# A nanobody against a DUF1905 domain-containing protein

The target, a DUF1905 domain-containing protein from Propionibacteriales: MEDFSFTAELWQWEAQTTSSWFFVSLPADLADDLRMEAGPPRGFGSIRVEVVIGSSVWKTSVFPSDGTFVLPVKKPVRVKEGIDPGDTVEVSVRPIDD

The starting nanobody (VHH): QVQLVESGGGLVQPGGSLRLSCAASGFSLRSLDNYWVRQAPGKGPEWLSHMSKNGDETKYTDSVKGRFTISRDNAKNTLYLQMNSLKPDDTAVYYCVAWDDEGSDFLYWGQGTQVTVSS

Co-folded model of the target and the binder:
Amino acid sequence: MEDFSFTAELWQWEAQTTSSWFFVSLPADLADDLRMEAGPPRGFGSIRVEVVIGSSVWKTSVFPSDGTFVLPVKKPVRVKEGIDPGDTVEVSVRPIDD
Amino acid sequence: QVQLVESGGGLVQPGGSLRLSCAASGFSLRSLDNYWVRQAPGKGPEWLSHMSKNGDETKYTDSVKGRFTISRDNAKNTLYLQMNSLKPDDTAVYYCVAWDDEGSDFLYWGQGTQVTVSS
């Protein structure tokens, strides 16, 4: 499977002061390439991916949003890599069929 | 096999109420955090409500706080969303989601149920 690399800003989904959801958004042209590489979509049209940020490697799903995908970044990764909302993050994703 | 199945959606007038259900099979809802998420046409996902895996903490986005209530029946392995005082802006597909931000890579979601709020 092909790796897709990009930079994006980490942002917090603001619903309440205690929200725990943090995302990066994929560039729109990369989203098209990802859809073509991935097989049939899963729930919400999501795609399973393996993600690399810094030294962190984990599996998650990207979800359709506003013509592209959003990627949730879980707390252990945010803590390990020392990243907060507003930071620019180098991200690599690879579609997986698990 | 793992499955989440939402039900209870439909067409309702403004000011009305609906109760959504999400029946889980193949895993226990209380083993993961549980969420209700909605997606209106052409918009990103909106995380509406969260219930912690042990059930002792619930959270709501500001747009639904006071109108929507998340609950769970562990014996039936079913998550609920009681929606009151519905507005046209609540029109969306509603999904239940089970996920553990702290460690597990497991993320389960359903196919969604349509809620339409219109005169």
């Amino acid at each position: 499977m092909e790796d897709f690399s990009f930079t994006a800003e980490l942002w917090q989904w603001e619903a309440q002061t205690t929200s725990s959801w943090f995302f990066v958004s994929l560039p729109a042209d990369l989203a098209d390439d990802l859809r073509m590489e991935a097989g049939p979509p899963r729930g919400f049209g999501s795609i399973r991916v393996e993600v690399v940020i810094g030294s962190s490697v984990w599996k998650t799903s990207v979800f359709p949003s506003d013509g592209t995908f959003v990627l949730p970044v879980k707390k252990p990764v945010r803590v390990k890599e020392g990243i907060d909302p507003g930071d620019t993050v180098e991200v690599s994703v690879r579609p997986i069929d698990d | 096999q793992v499955q989440l199945v939402e039900s209870g959606g439909g067409l309702v007038q403004p000011g009305g109420s609906l109760r959504l259900s999400c029946a889980a099979s193949g895993f226990s809802l209380r083993s993961l955090d549980n969420y209700w998420v909605r997606q209106a046409p052409g918009k990103g996902p909106e995380w509406l409500s969260h219930m912690s895996k042990n059930g002792d903490e619930t959270k709501y986005t500001d747009s639904v706080k006071g109108r929507f209530t998340i609950s769970r029946d562990n014996a039936k392995n079913t998550l609920y969303l009681q929606m009151n005082s519905l507005k046209p802006d609540d029109t969306a597909v509603y999904y239940c989601v089970a996920w553990d931000d702290e460690g597990s890579d497991f993320l389960y979601w359903g196919q969604g149920t349509q809620v339409t709020v219109s005169s």

The site on the target centres on strands carrying the nonpolar W13, W21, F63 and P72, along with the polar R48, K59, T60 and S61. Around them lie the Q16 to S19 loop, the R42 to S46 loop, and a basic stretch where K74 leads into a helix bearing K75, P76 and R78.

All structures and binding effects here are model predictions, not experimental findings. Numbering runs sequentially along each chain and follows no antibody scheme. Each trial mutates the best design so far, called the reference, which at first is the starting nanobody.

## CDR3 beside the target's helix

Is the E102Y variant predicted to be the better binder?

No, it is predicted to be comparable, and the reference stays. In the binder's CDR3, E102 only grazes target K75 and P76. Tyrosine rests against K75 and hydrogen bonds to it, while binder W47 loses contact with target F23, so gain and loss may cancel.

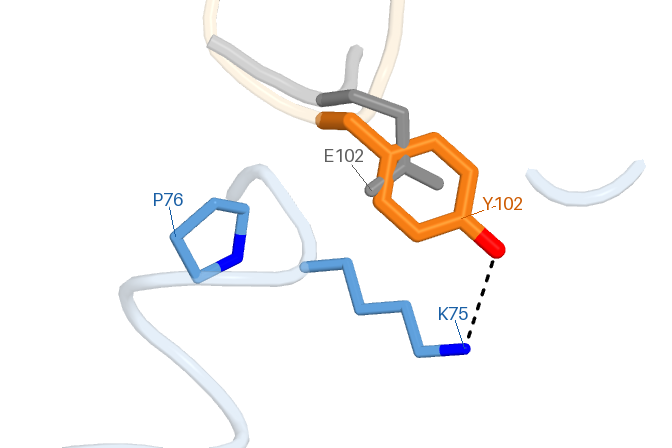
E102Y beside target K75 and P76, with the old side chain gray, the new one orange and target residues blue. Each close-up shows one of several predicted models, with close polar atoms joined by dashes; the text follows the consensus of the predictions, so the two can differ.

Should we welcome D101S with D105A, or worry about it?

Binding is predicted to worsen. Binder D101 lies against target K74 and K75 and hydrogen bonds to the K75 backbone, while binder D105 forms a salt bridge with K74. The variant cannot be placed reliably. Removing negative charge beside these lysines is a plausible cause, though neither mutation can be singled out.

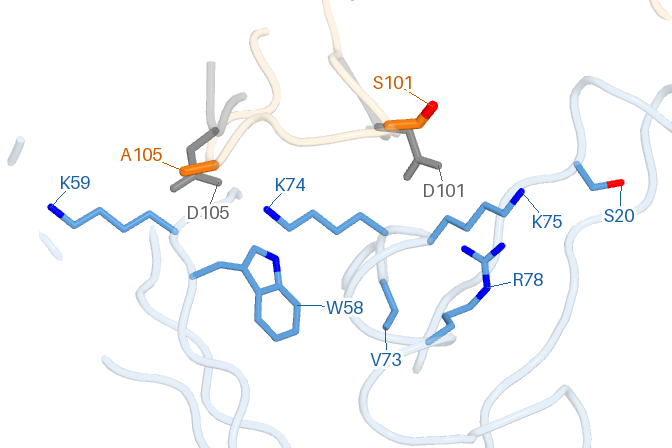
D101S and D105A, with target K59, K74, K75 and R78.

## CDR3 along the target's strands

Do W99Y, F106S and Y108H together favour binding or disfavour it?

They favour it greatly in the prediction, and this variant becomes the reference. Binder Y99 keeps the tryptophan's contacts with target W21 and P72, but not K74. Where F106 has no stable partner, S106 pairs backbone to backbone with target K59 and hydrogen bonds to T60. H108, replacing an unengaged tyrosine, just brushes target R48 and S61.

The nanobody also shifts. Its Y35 reaches target T18, and its Q39 and P45 meet target F44, while contacts with target S65 and F23 and the salt bridge from binder D105 to target K74 disappear. A small residue at 106 may let CDR3 approach the strand, but the credit belongs to the set.

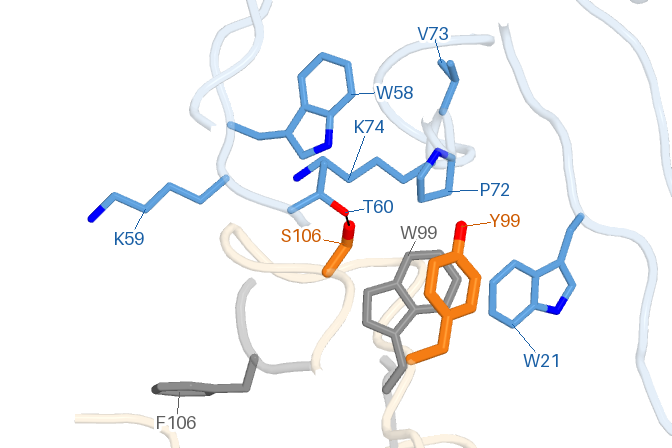
W99Y and F106S, with target W21, K59, T60 and P72.

Is the variant with D101L and S106Y expected to bind better?

No, it is predicted to be far worse, with no dependable placement. Leucine cannot make the side-chain hydrogen bond from binder D101 to the target K75 backbone, and tyrosine may be too large where S106 meets target K59 and T60.

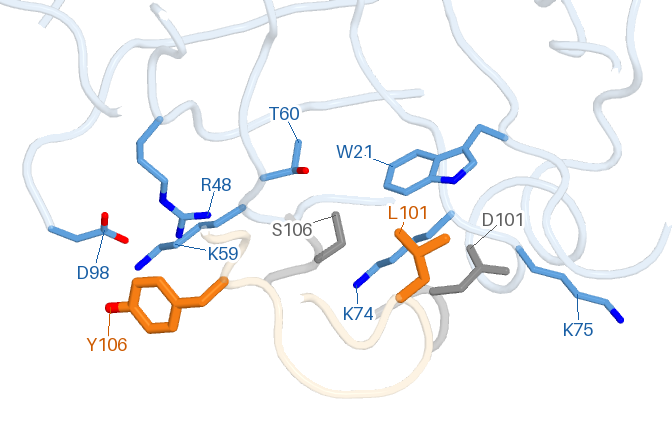
D101L and S106Y, with target K59, T60, K74 and K75.

Are G103A, S106L and L107F cause for hope or for concern?

Concern, as predicted binding falls sharply and no clear binding position emerges. In the reference, binder G103 makes a backbone hydrogen bond with target K74, and binder S106 pairs with target K59. Binder L107 nestles among target W21, S61, F63 and P72. Every replacement adds bulk, which may crowd this closely fitted stretch.

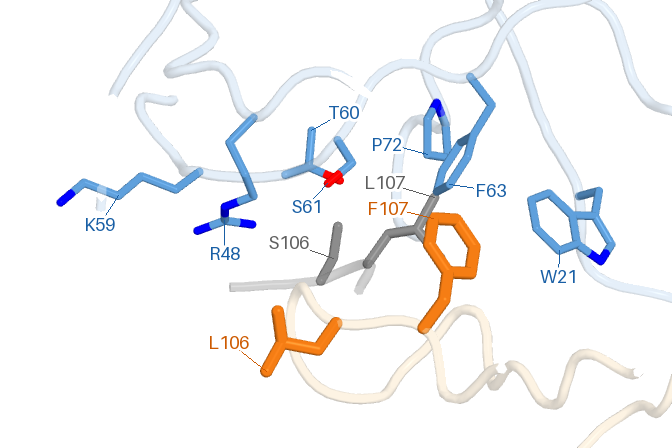
L107F and S106L, with target W21, K59, S61, F63 and P72.

Do the binder mutations K59Y, S106W and L107V help binding or hinder it?

They are predicted to hinder it severely. In CDR2, tyrosine touches target Q16 where lysine touches T17. Binder W106 spreads over target R48, K59, T60, I96 and D98 but lacks the serine's hydrogen bonds, and V107 keeps only target W21 among the leucine's partners. Binder Y35 and W47 also lose their hold around target T17 and T18. Broad contact seems a poor substitute for backbone pairing.

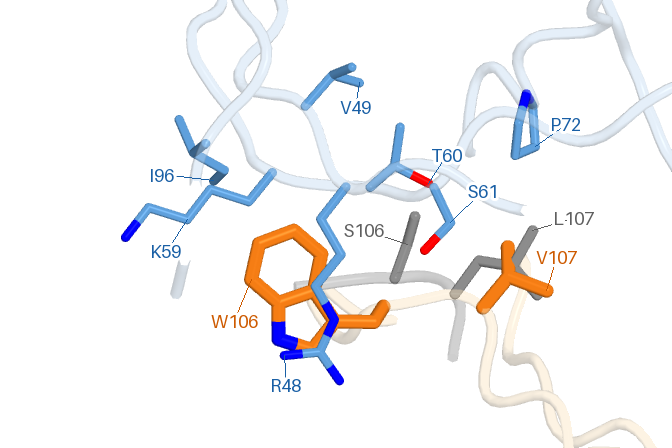
L107V and S106W, with target R48, K59, T60 and I96.

## The CDR3 tip and its flanks

Is E102Y predicted to improve on the present reference?

Yes, it is predicted to bind better and is carried forward. The binder's glutamate only skims target K75 and P76, whereas tyrosine settles against P76, and aromatic rings often sit well on proline. The same mutation is neutral in the starting design, so its value may depend on the shifted binding position.

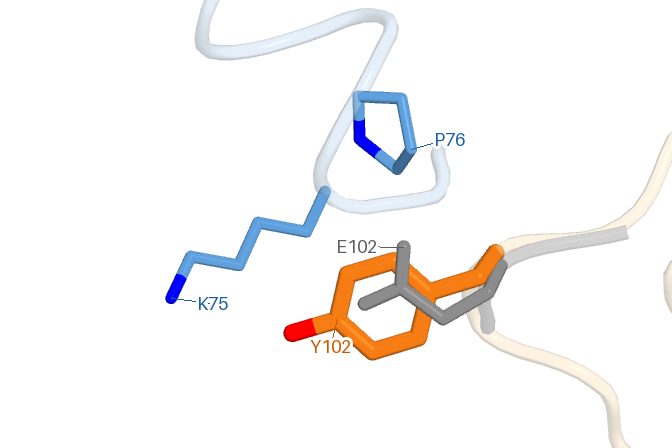
E102Y, with target K75 and P76.

Should we welcome D100S, D105N and L107R, or be wary of them?

Binding is predicted to be much worse, and the variant's position is uncertain. Binder D100 hardly reaches target K74, but D105 now forms a salt bridge with target R48, which asparagine cannot keep. Arginine at 107 would also bring charge among the nonpolar target W21, F63 and P72, probably at a high cost.

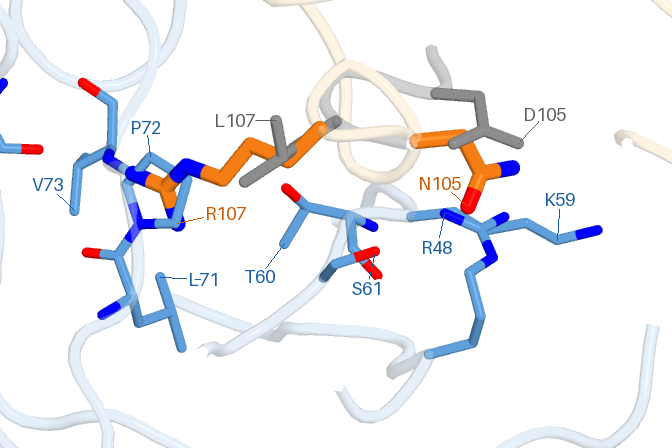
L107R and D105N laid onto the earlier design's pose, with target R48, K59, S61 and P72.

Does S104R with L107K favour binding or disfavour it?

It strongly disfavours predicted binding, leaving no trustworthy arrangement of the complex. Binder S104 shares a backbone hydrogen bond with target K59, and L107 combines nonpolar contact with backbone bonds to target R48 and S61. The new positive charges may be repelled by this basic surface, and lysine is costly to bury.

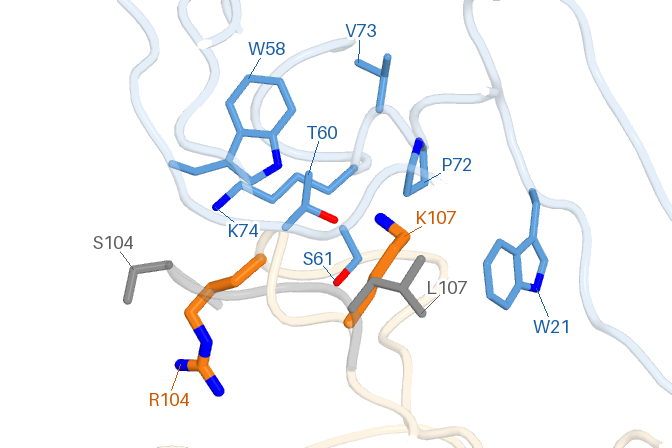
L107K and S104R laid onto the earlier design's pose, with target W21, W58, P72 and K74.

Is the Y102L variant predicted to be the stronger binder?

No, it is predicted to be worse. Leucine touches target K75 as well as P76, the tyrosine's partner, so touching more of the target is no guarantee of improvement. The contacts alone do not explain the loss.

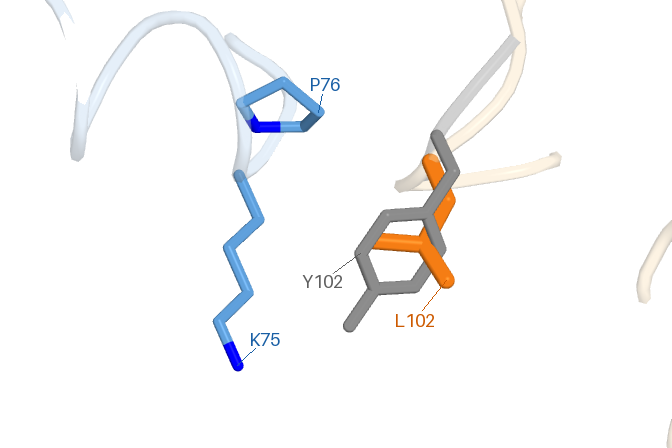
Y102L, with target K75 and P76.

Is D101Q with Y102W good news or bad for binding?

Bad, with a large predicted loss and no reliable placement. Glutamine removes the charge of binder D101 beside target K74 and K75, and may misplace its hydrogen bond to the K75 backbone. Tryptophan may also fit target P76 less well than tyrosine does.

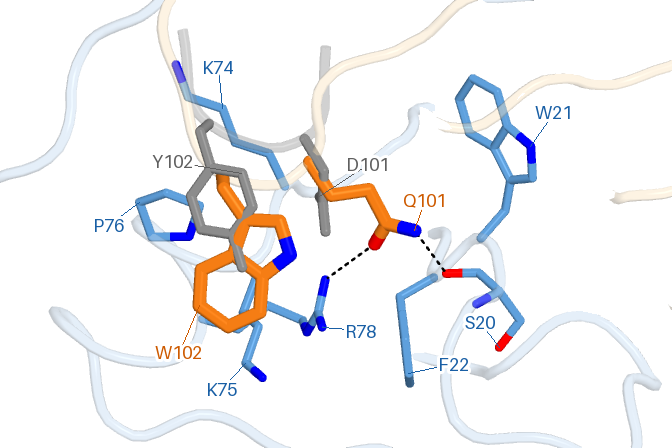
D101Q and Y102W, with target K74, K75, P76 and R78.

Do Y102Q and S106E work for binding or against it?

Heavily against it, according to the prediction. Binder Q102 only grazes target K75 and P76, giving up the tyrosine's firmer contact, and E106 loses the serine's bonds to target K59 and T60. The nanobody shifts, shedding contacts with target T17 and T18, and its D105 returns to target K74, as in the starting design.

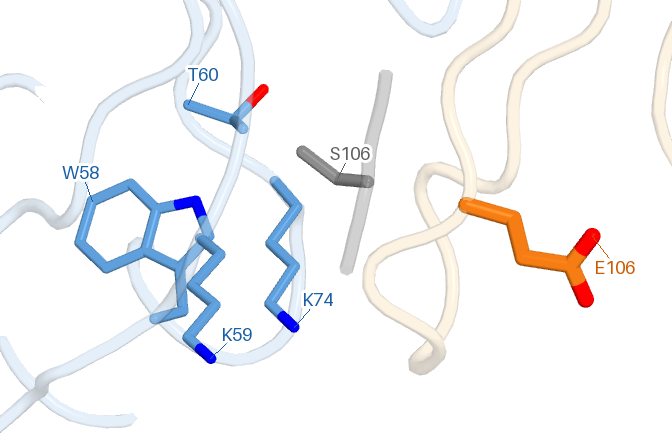
S106E, with target W58, K59, T60 and K74.

Is the variant with N54S and S104P predicted to be the better binder?

Yes, it is predicted to be better and becomes the reference. Binder position 54, in CDR2, has no lasting target contact before or after, and P104 keeps the serine's backbone bond with target K59. Elsewhere, binder V2 and H50 gain contacts with target R42 and T17 respectively, while binder Y35 loses a hydrogen bond to target W21 and binder W47 leaves target F63. Proline may stiffen CDR3 in a useful shape, but its effect cannot be separated from that of N54S.

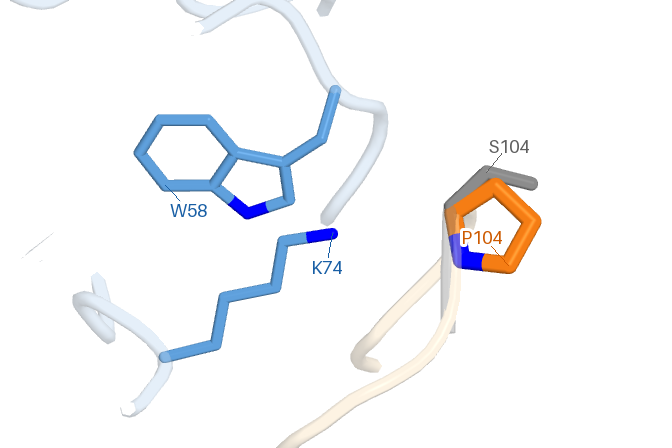
S104P, with target W58 and K74.

## The binder's loops across strands and helix

Should Y35N, P104W and S106Y encourage us or worry us?

Binding is predicted to worsen greatly, and the variant finds no convincing position. In CDR1, asparagine removes the ring that binder Y35 lays against target T18 and W21. Meanwhile, large rings at binder 104 and 106 may obstruct backbone pairing with target K59.

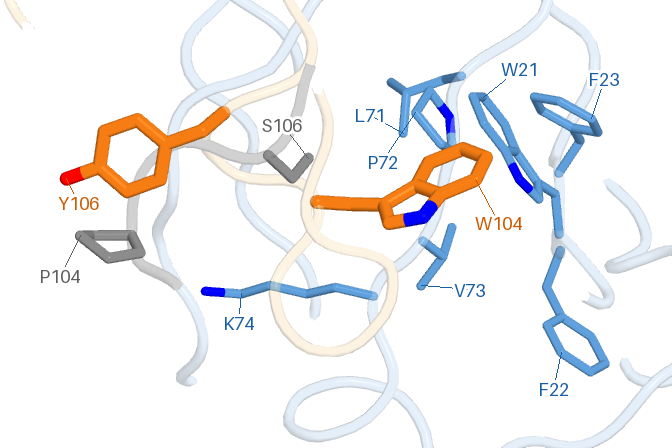
P104W and S106Y laid onto the earlier design's pose, with target W21, F23, P72 and K74.

Does D101E with S106W favour binding or disfavour it?

It disfavours it by a wide predicted margin, with no secure placement. Binder D101 now forms a salt bridge with target R78 besides bonding to the K75 backbone. Glutamate keeps the charge but may overreach. Tryptophan could equally account for the loss by disrupting the bonds from binder S106 to target K59 and T60.

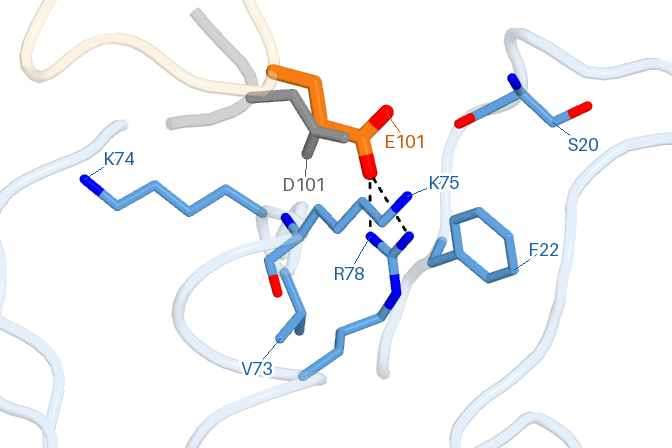
D101E, with target K74, K75 and R78.

Is the Y102F variant expected to bind more strongly?

No, it is predicted to be comparable, so tyrosine stays. Both rings lie against target K75 and P76, and both residues make a backbone hydrogen bond with target K74. The hydroxyl therefore appears dispensable.

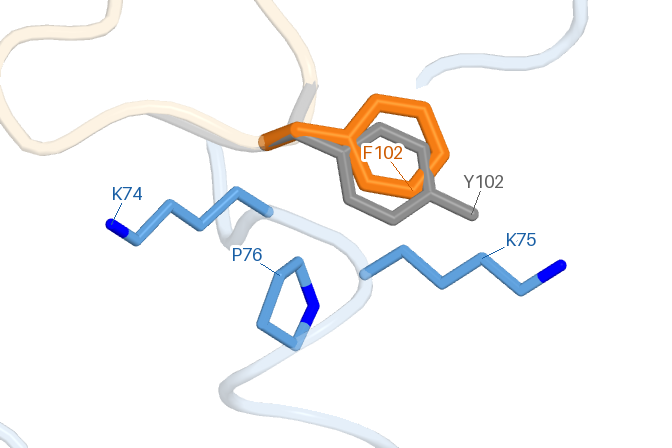
Y102F, with target K74, K75 and P76.

Are P104S and S106F grounds for optimism or for worry?

Worry, since predicted binding is far weaker. Both binder positions lose their backbone bonds with target K59. S104 merely brushes target K74, while F106 lies against target W58, T60, P72 and K74. Contacts with target R42, T17 and T18 are also lost, and new ones with W21, S61 and P64 apparently fail to compensate. Since earlier references tolerate S104, phenylalanine is the likelier cause, though it is not tested alone.

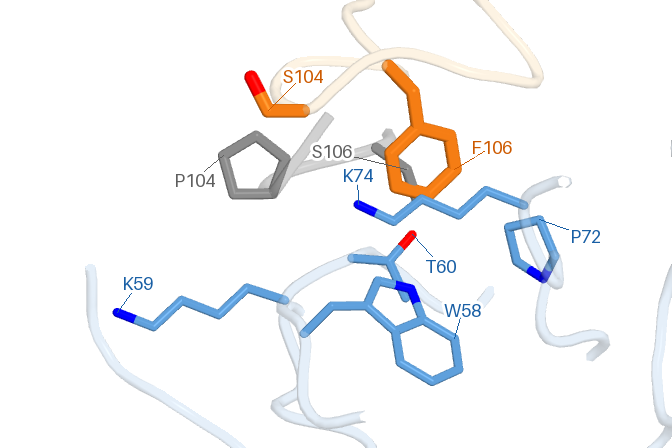
S106F and P104S, with target W58, K59, T60, P72 and K74.

Does Y102L help or hinder binding in the present reference?

Neither, it seems: predicted binding is about the same, and tyrosine stays. Leucine keeps contact with target P76 but gives up the contact with K75 and the backbone bond to K74. The contacts do not show why this mutation costs less here than before.

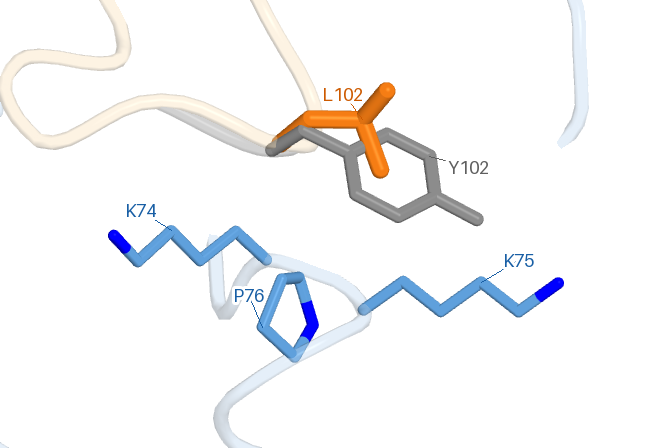
Y102L, with target K74, K75 and P76.

Is the D105S variant predicted to be the better binder?

No, it is predicted to be far worse. Binder D105 forms a salt bridge with target R48 and rests on target K59, despite the like charge of target D98 nearby. Serine retains only a glancing contact with K59. The binder also loses contacts with target R42, T17 and T18, while gaining others with W21 and F63. This lone mutation shows that the aspartate matters to the prediction, probably through its salt bridge.

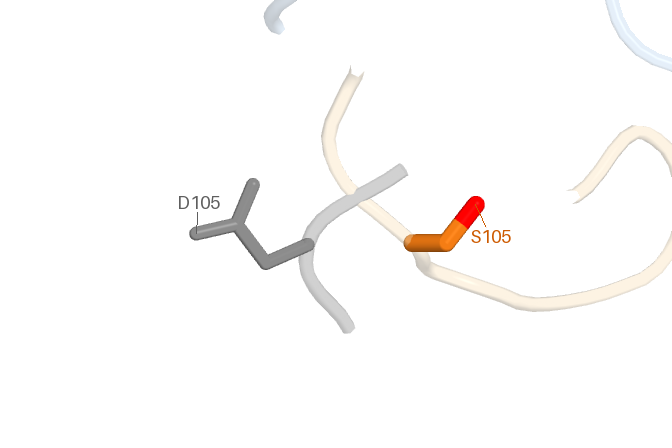
D105S, with the old binder laid onto the new pose and no target residue close enough to be drawn.

## The whole interface

The best design carries N54S, W99Y, E102Y, S104P, F106S and Y108H. It is predicted to bind far better than the starting nanobody, and its interface is modelled with confidence.

Its sequence: QVQLVESGGGLVQPGGSLRLSCAASGFSLRSLDNYWVRQAPGKGPEWLSHMSKSGDETKYTDSVKGRFTISRDNAKNTLYLQMNSLKPDDTAVYYCVAYDDYGPDSLHWGQGTQVTVSS

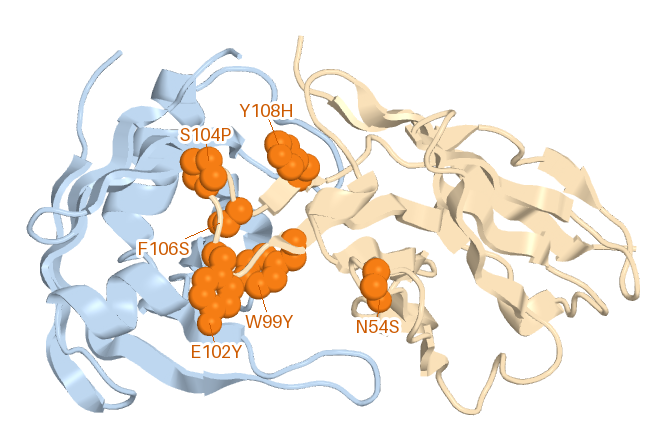
The final complex, with the target pale blue, the binder pale orange and side chains that differ from the start as orange spheres.

The predictions favour a CDR3 that runs closely along the target's strand, with the backbones of binder 104 and 106 bonded to target K59 and that of binder 107 to target S61. The preferred combination is proline at 104, a small serine at 106, and leucine at 107 among target W21, F63 and P72. Acidic side chains meet the basic surface, with binder D105 at target R48 and binder D101 at target K74, K75 and R78. Of these preferences, only D105 is tested in isolation.

At binder 102, tyrosine or phenylalanine suits target K75 and P76, while tolerance of leucine depends on the surrounding design. Aromatic residues support the rest of the modelled interface: binder Y35, W47 and Y99 gather around target W21, and binder Y95 and W109 meet target F44.

The predictions argue against removing the aspartate at binder 105. On the evidence of combined mutations, they also argue against replacing binder D101, enlarging S106, or exchanging L107 for a positively charged, smaller or bulkier side chain.